A glutamate stands beside a strip of aromatic and other nonpolar side chains on this target, so a binder meets charge and oily surface within a single helix. The protein is a metal-dependent transcriptional regulator from Clostridiaceae, possibly just one domain of it, and the binder is a nanobody. All structures and outcomes here are computed, and no experiment supports the judgments about binding.

Target sequence: MHNIVDSSENYLEAIYRIKLNQQCVRSIDVANFLDLSKASVSRAMKKLKDSKLIDINNDAFIELTEEGKKIATSIYEKHMFLRQFFIKIGVDEAVADKDACKVEHVISEESFEKMKKYFNP

Starting nanobody: EVQLVESGGGLVQAGGSLRLSCVASGITISNQIMAWYRQPPGNERDWVATINPDSTRYADSVKGRFTVSRDNAKNTLYLQMNSLEPEDTATYYCWDLNSLIWGQGTLVTVSS

Predicted complex (target, then binder):
């Protein structure tokens, strides 16, 4: 069973990417970034908090926990690499980004590391 | 036109320290994901450390001994290597994710 729409990894990556450009992240920022309803995001944030992958402070700002950040940065690295890999082999940028979003959640660490070495001239 | 040039390798006694530099040209390294790899003689190139915009990660074999950092003003990535051991002997490579470019490498030899 494969479902990439509501994966915890998508939400954690989104929080991380928003944080790179903003000091504070709220659920509405995540909803806008992912183009999802506020209700869906609110439920996902509660689930991530219960799993100790995020904290939500008294001002409703979202912070990644240490464990949440490890997951988010791992997925972010895979996304950015896969996107650039696809572009380098000739895939259109929009297609490369969409394909990277799909592959980043399922690619093994072994495959990921081997692909990096492929462009070692 | 992207180039990564490593330097600072050499011969060092076990227990010693060395700082490697990777000077980038053709790209700006601030906020880029970059990494150090090493290739021991006769072996595959192995991951050493990665620097993200706001964090660093290290291979277990170097954690606590090596530190990756960058100086945005000099467009340079660093690898500070402390408590060096003979198994750290390798050619060290700098890698930039966005350009997918590797440097030419710098040799580090650790003698007992």
């Amino acid at each position: 069973m494969h479902n990439i729409v509501d994966s915890s990894e998508n939400y954690l990556e989104a929080i991380y990417r928003i944080k790179l450009n903003q000091q504070c992240v709220r659920s509405i920022d995540v909803a806008n970034f992912l183009d999802l309803s506020k209700a869906s995001v609110s439920r996902a944030m509660k689930k991530l908090k219960d799993s100790k992958l995020i904290d939500i402070n008294n001002d409703a700002f979202i912070e990644l926990t240490e464990e949440g950040k490890k997951i988010a940065t791992s997925i972010y690295e895979k996304h950015m690499f896969l996107r650039q890999f696809f572009i380098k082999i000739g895939v259109d940028e929009a297609v490369a980004d969409k394909d990277a979003c799909k592959v980043e959640h399922v690619i093994s660490e072994e495959s990921f590391e081997k692909m990096k070495k492929y462009f070692n001239p | 036109e992207v180039q990564l040039v490593e330097s600072g390798g050499g011969l060092v006694q076990a227990g010693g320290s060395l700082r490697l530099s990777c000077v980038a040209s053709g790209i700006t390294i601030s906020n880029q994901i970059m990494a150090w790899y090493r290739q021991p003689p006769g072996n595959e190139r192995d991951w050493v450390a990665t620097i993200n915009p706001d964090s660093t990660r290290y291979a277990d074999s170097v954690k606590g001994r090596f530190t990756v950092s960058r100086d945005n003003a000099k467009n340079t990535l660093y690898l500070q290597m402390n408590s060096l051991e003979p198994e750290d002997t390798a050619t060290y490579y700098c890698w930039d994710l966005n350009s997918l470019i590797w440097g030419q490498g710098t040799l580090v030899t650790v003698s007992s």

Numbering runs sequentially along each chain and follows no antibody scheme. The glutamate is the target's Glu77, with Tyr76, Met80 and Phe81 nearby. At the start, the binder's CDR1 touches this helix, CDR2 spans from it to Tyr16 and Leu20, CDR3 lies around Phe81, and the framework meets the target's C-terminal stretch. Each variant is built on, and compared with, the best design so far, called the incumbent.

The first variant carries L97N in CDR3, where the binder's leucine rests against the target's Met80 and Phe81. Predicted affinity falls. The nanobody adopts a different pose, with Asn97 hydrogen bonding to the backbone of the target's Phe33. In this background, the leucine's nonpolar contact may help hold the original placement.

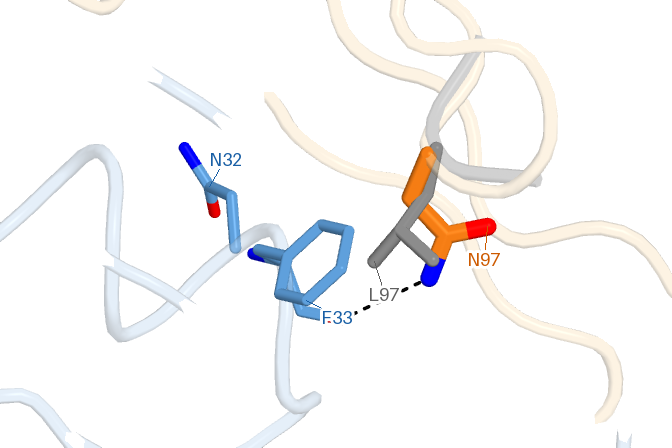
L97N near the target's Asn32 and Phe33, with the old binder laid onto the new pose; in close-ups the old side chain is gray, the new one orange and target residues blue. These views use one predicted model apiece and draw its polar contacts as dashes; the text goes by what most predictions agree on, which may be fewer bonds.

D54S changes a CDR2 aspartate that lies against the target's Tyr16, hydrogen bonds to it and forms a salt bridge with Lys69. The result is a large predicted loss, and no reliable pose emerges. Serine is shorter and uncharged, so it probably cannot replace the carboxylate beside the lysine.

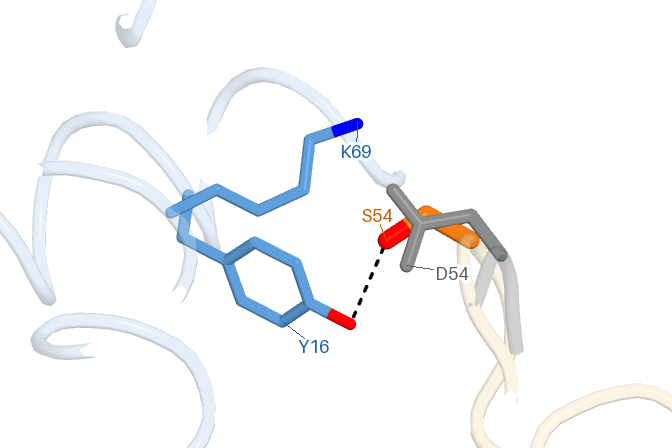
D54S with the target's Tyr16 and Lys69.

In CDR1, I33N replaces an isoleucine nestled against the target's Tyr76, Glu77 and Met80. This is expected to hurt badly, and the nanobody can no longer be placed with confidence. Asparagine is similar in size, which suggests that the isoleucine's nonpolar character matters here.

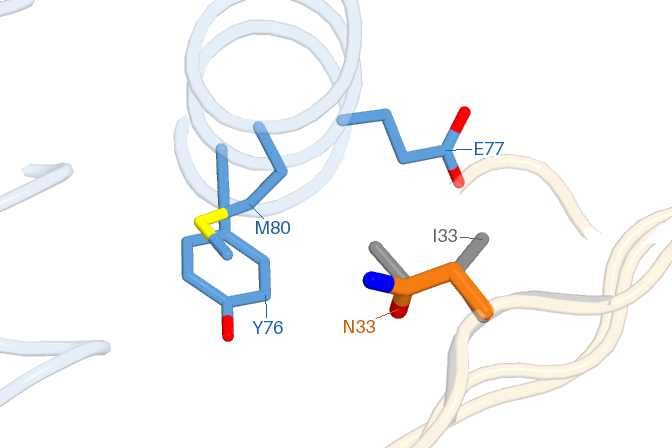
I33N laid onto the earlier design's pose, with the target's Tyr76, Glu77 and Met80.

R57L removes the CDR2 arginine that forms a salt bridge with the target's Glu77. The variant is predicted to bind far worse, with no trustworthy complex to inspect. Leucine keeps some hydrocarbon bulk but has neither the reach nor the polar tip of arginine, and either could matter.

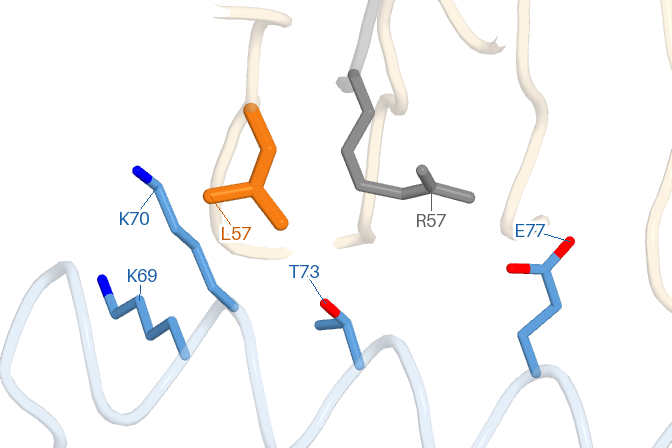
R57L with the target's Lys69, Lys70, Thr73 and Glu77.

R57S puts a small polar residue in place of the same arginine, again removing the partner of the target's Glu77. Predicted affinity falls sharply, and the pose is uncertain. Polarity alone seems insufficient, so the position probably needs length, positive charge or both.

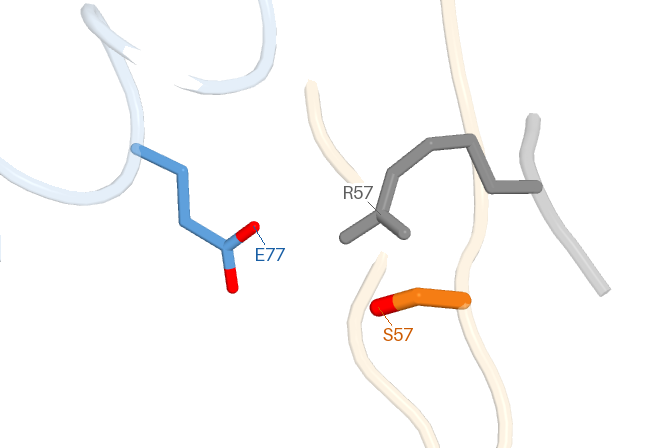
R57S with the target's Glu77.

The next variant pairs W95V and N98L in CDR3. The tryptophan lies against the target's Phe81 and Lys116, while the asparagine hydrogen bonds to Gln84 through both backbone and side chain. Together the mutations are predicted to be severely damaging, leaving no dependable pose. Valine gives up a broad ring and leucine gives up an amide, but their effects cannot be separated.

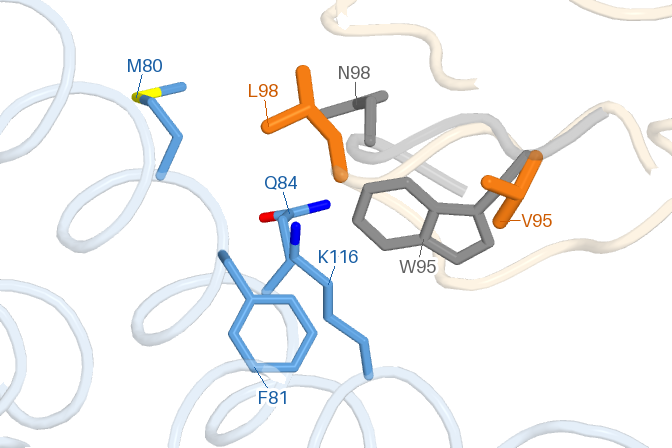
W95V and N98L laid onto the earlier design's pose, with the target's Met80, Phe81, Gln84 and Lys116.

N52I alters a CDR2 asparagine that touches and hydrogen bonds to the target's Glu77. It brings a predicted gain and becomes the incumbent. Ile52 settles against the target's Thr73 and Tyr76, and the binder's Pro53 and Asp54 gain backbone hydrogen bonds to Tyr16 and Lys69, respectively. Asp54 loses its hold on Tyr16, and the binder's Glu44 loses a salt bridge with Lys114. Covering the threonine and tyrosine with a nonpolar group apparently outweighs these losses.

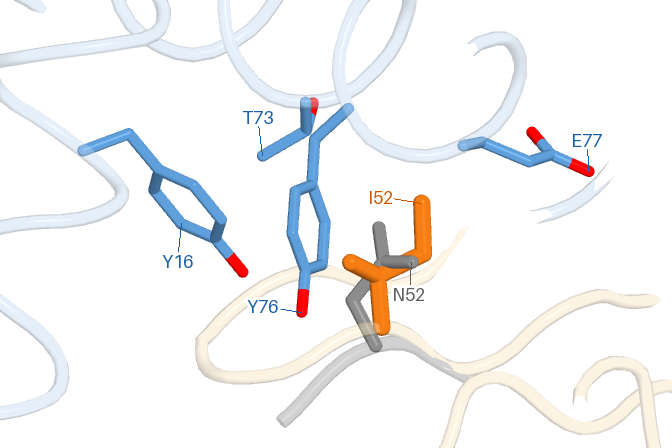
N52I with the target's Tyr16, Thr73, Tyr76 and Glu77.

I52N now restores the asparagine, together with N98F. In the incumbent, Ile52 touches the target's Thr73 and Tyr76, and the backbone of Asn98 bonds to Gln84. The pair is predicted to bind much worse. Phe98 keeps that bond and leans on Gln84, but Asn52 reaches only Thr73, and the recently gained CDR2 backbone bonds disappear. Weaker contact at position 52 may contribute, though the phenylalanine could share the blame.

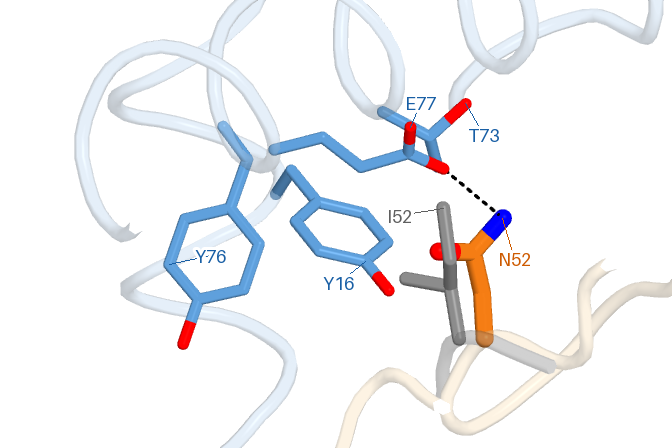
I52N with the target's Tyr16, Thr73, Tyr76 and Glu77.

Another variant combines I52E with N98F, replacing the same isoleucine by the target's Thr73 and Tyr76 and the same asparagine by Gln84. A large predicted loss follows. Phe98 behaves as before, while Glu52 touches Thr73 and hydrogen bonds to Tyr16 but sits close to the target's Glu77. Repulsion between the carboxylates is plausible, although N98F again prevents a clean attribution.

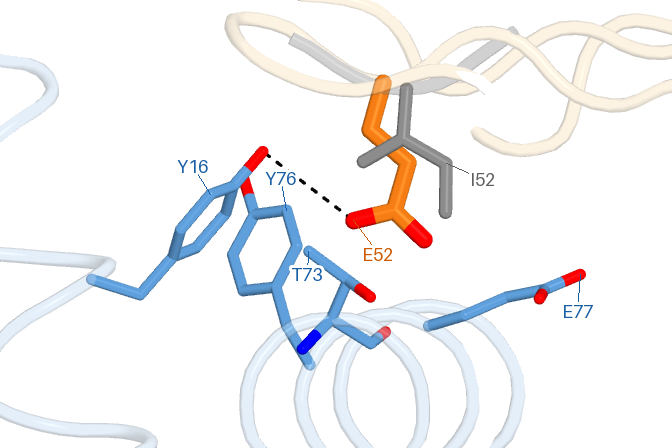
I52E with the target's Tyr16, Thr73, Tyr76 and Glu77.

L97F enlarges the CDR3 leucine that contacts the target's Met80 and Phe81. The mutation is expected to hurt greatly, and no convincing placement is found. Although the neighbors are nonpolar, a rigid ring may be too bulky for this arrangement of the loop.

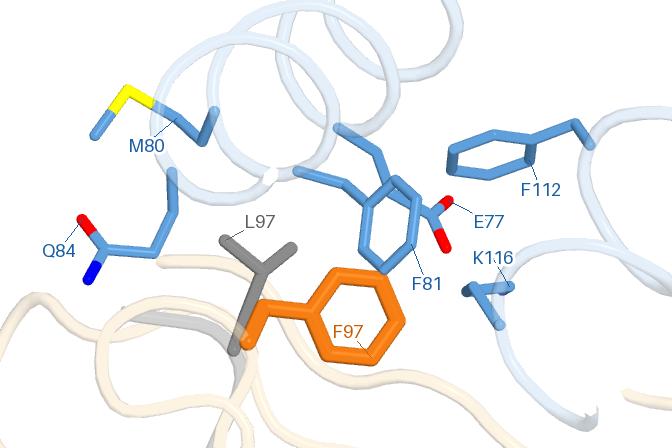
L97F with the target's Glu77, Met80, Phe81, Gln84, Phe112 and Lys116.

I52S, made alone, shrinks the isoleucine lying against the target's Thr73 and Tyr76. Predicted affinity drops steeply. Ser52 only grazes the target's Tyr16, and while the binder's Asp54 regains its hydrogen bond to that tyrosine, Pro53 loses its own. This is cleaner evidence that position 52 benefits from a substantial nonpolar side chain.

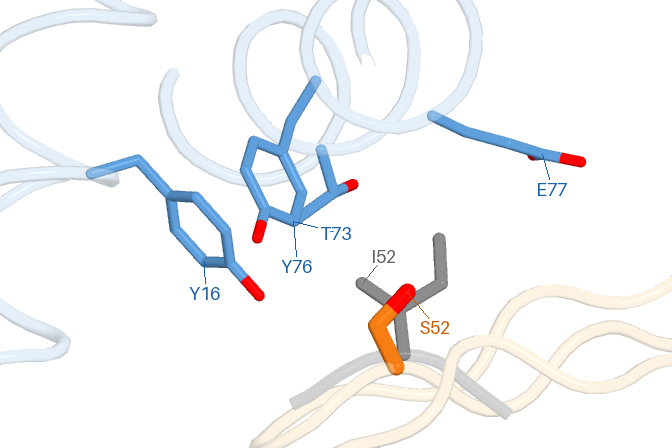
I52S with the target's Tyr16, Thr73, Tyr76 and Glu77.

L97N returns, this time alongside Ile52, and again replaces the leucine touching the target's Met80 and Phe81. Here it is predicted to be advantageous, and the variant becomes the incumbent. Asn97 stays against Phe81 and hydrogen bonds to the backbone of the target's Glu77. The binder's Trp102 gains contact with Lys116 and a bond to its backbone, while Asn98 loses its backbone bond to Gln84. Perhaps Ile52 steadies the pose enough for the amide to find its partner. A mutation's predicted effect can reverse with its background.

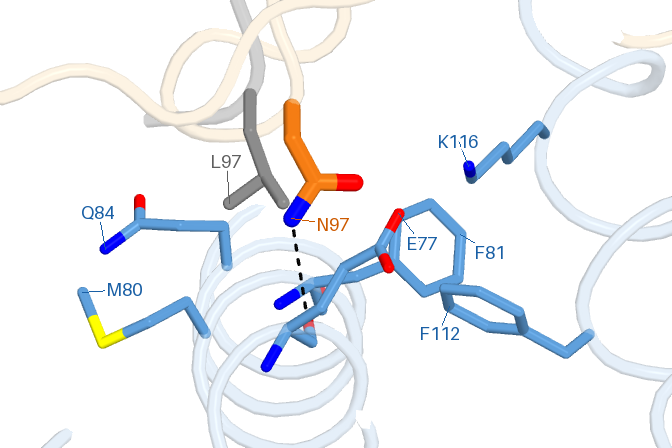
L97N with the target's Glu77, Met80, Phe81, Gln84, Phe112 and Lys116.

I33K puts a positive charge in place of the CDR1 isoleucine that meets the target's Tyr76, Glu77 and Met80. It is predicted to be highly damaging, and the binding mode is unresolved. Despite the nearby glutamate, lysine fares poorly, as asparagine did, probably because this spot calls for compact nonpolar contact.

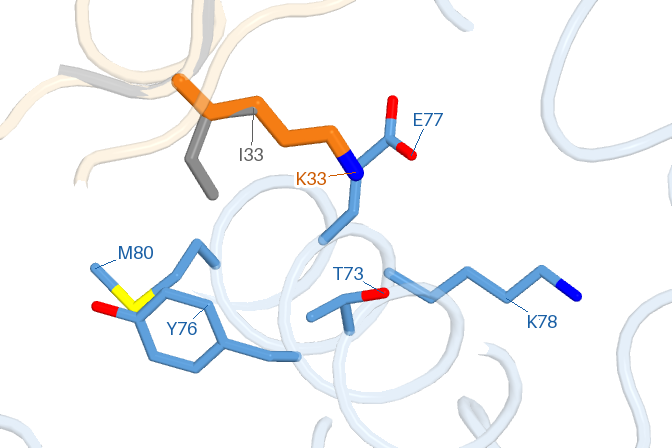
I33K laid onto the earlier design's pose, with the target's Thr73, Tyr76, Glu77, Lys78 and Met80.

I52F and L100I come together. The binder's Ile52 now touches the target's Tyr16, Thr73 and Tyr76, while Leu100 in CDR3 sits among Phe81, Gln84, Phe85, Lys88 and Phe119. The variant is predicted to bind better and takes over as incumbent. Ile100 keeps the same neighbors, and Phe52 lies against Thr73 and Glu77. The binder's Pro53 picks up Leu20 and Asp54 re-engages Tyr16, while Asn97 leaves Phe81. Arg57 gives up its salt bridge with Glu77, so that pairing appears dispensable here. A better nonpolar fit is plausible, but neither mutation can be credited alone.

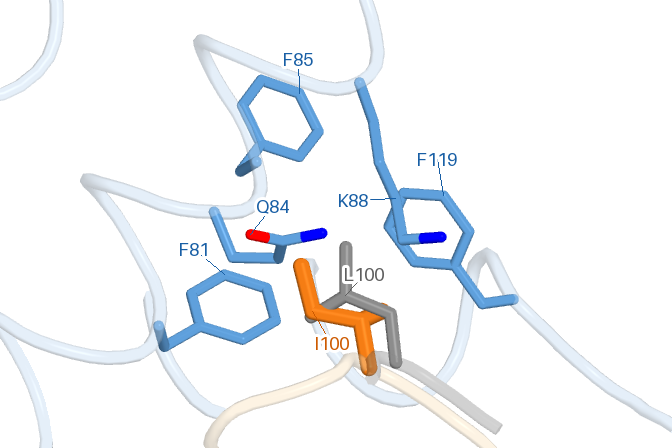
L100I with the target's Phe81, Gln84, Phe85, Lys88 and Phe119.

N97F replaces the asparagine bonded to the backbone of the target's Glu77. The predicted loss is large. Phe97 contacts Glu77, Phe81 and Lys116, but the hydrogen bond is gone and the binder's Asn98 comes away from Met80. As with L97F, the ring may distort the loop's fit, even though it finds surface to touch.

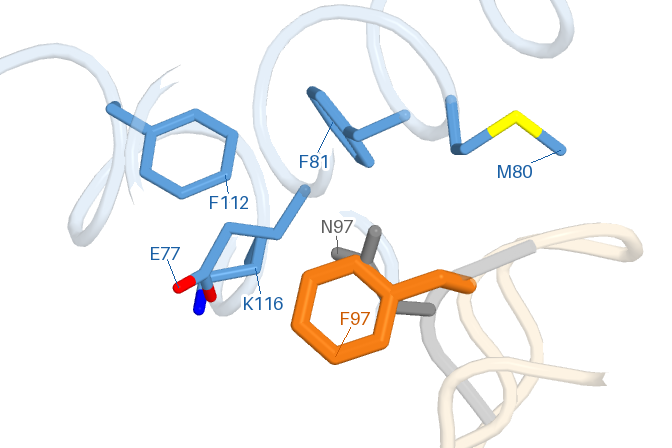
N97F with the target's Glu77, Met80, Phe81, Phe112 and Lys116.

F52H and I100M change the phenylalanine against the target's Thr73 and Glu77 and the isoleucine among Phe81, Gln84, Phe85, Lys88 and Phe119. This combination is expected to hurt severely. The pose shifts, with His52 hydrogen bonding to the target's Glu67 and Met100 landing by Ser8, Tyr11, Lys47 and Leu48. A more polar ring or a more flexible chain could loosen the earlier placement, and this variant cannot distinguish them.

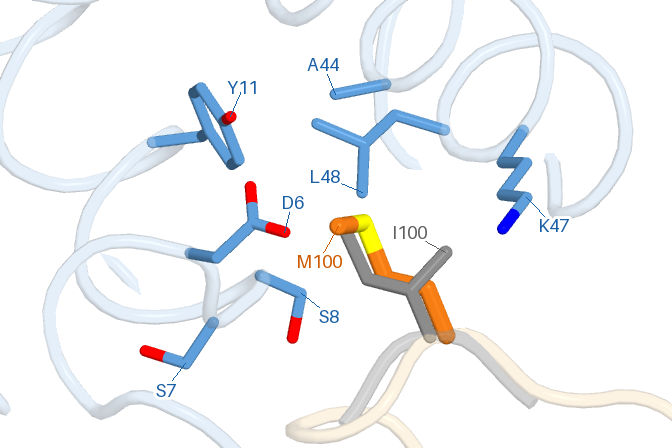
I100M with the target's Ser8, Tyr11, Lys47 and Leu48, the old binder laid onto the new pose.

The best design overall carries N52F, L97N and L100I relative to the start. It is predicted to bind far better than the starting nanobody, and its interface is modelled with confidence.

Final nanobody: EVQLVESGGGLVQAGGSLRLSCVASGITISNQIMAWYRQPPGNERDWVATIFPDSTRYADSVKGRFTVSRDNAKNTLYLQMNSLEPEDTATYYCWDNNSIIWGQGTLVTVSS

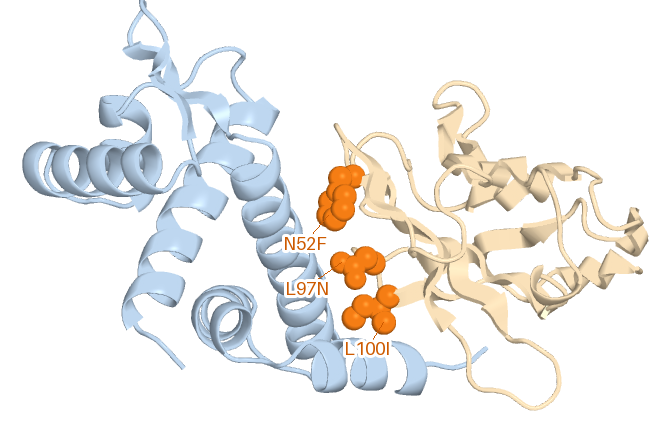
The whole final complex, with the target pale blue, the binder pale orange and side chains that differ from the start as orange spheres.

The predictions favor nonpolar side chains along the target's Thr73 to Met80 stretch: isoleucine at binder position 33, and isoleucine or phenylalanine at 52. At the edge of this patch they favor keeping Asp54 by the target's Tyr16 and Lys69, along with Arg57, which ends up against Lys70 and hydrogen bonded to Thr73.

In CDR3, the favored arrangement has a branched aliphatic residue at 100 among the target's Phe81, Phe85 and Phe119. Asparagine suits position 97, bonding to the Glu77 backbone, but is favored only with a nonpolar residue at 52. Trp95 and Asn98 are worth keeping, though they were never changed alone. The framework adds contacts that no mutation tested, with the binder's Tyr37, Glu44, Arg45, Tyr93 and Trp102 meeting the target from Glu113 to Pro121.

The predictions argue against polar or charged replacements at 33, serine at 52 or 54, shorter neutral residues at 57, and phenylalanine at 97. Glutamate or histidine at 52, phenylalanine at 98 and methionine at 100 also warrant caution, although each appears only in combination with another mutation.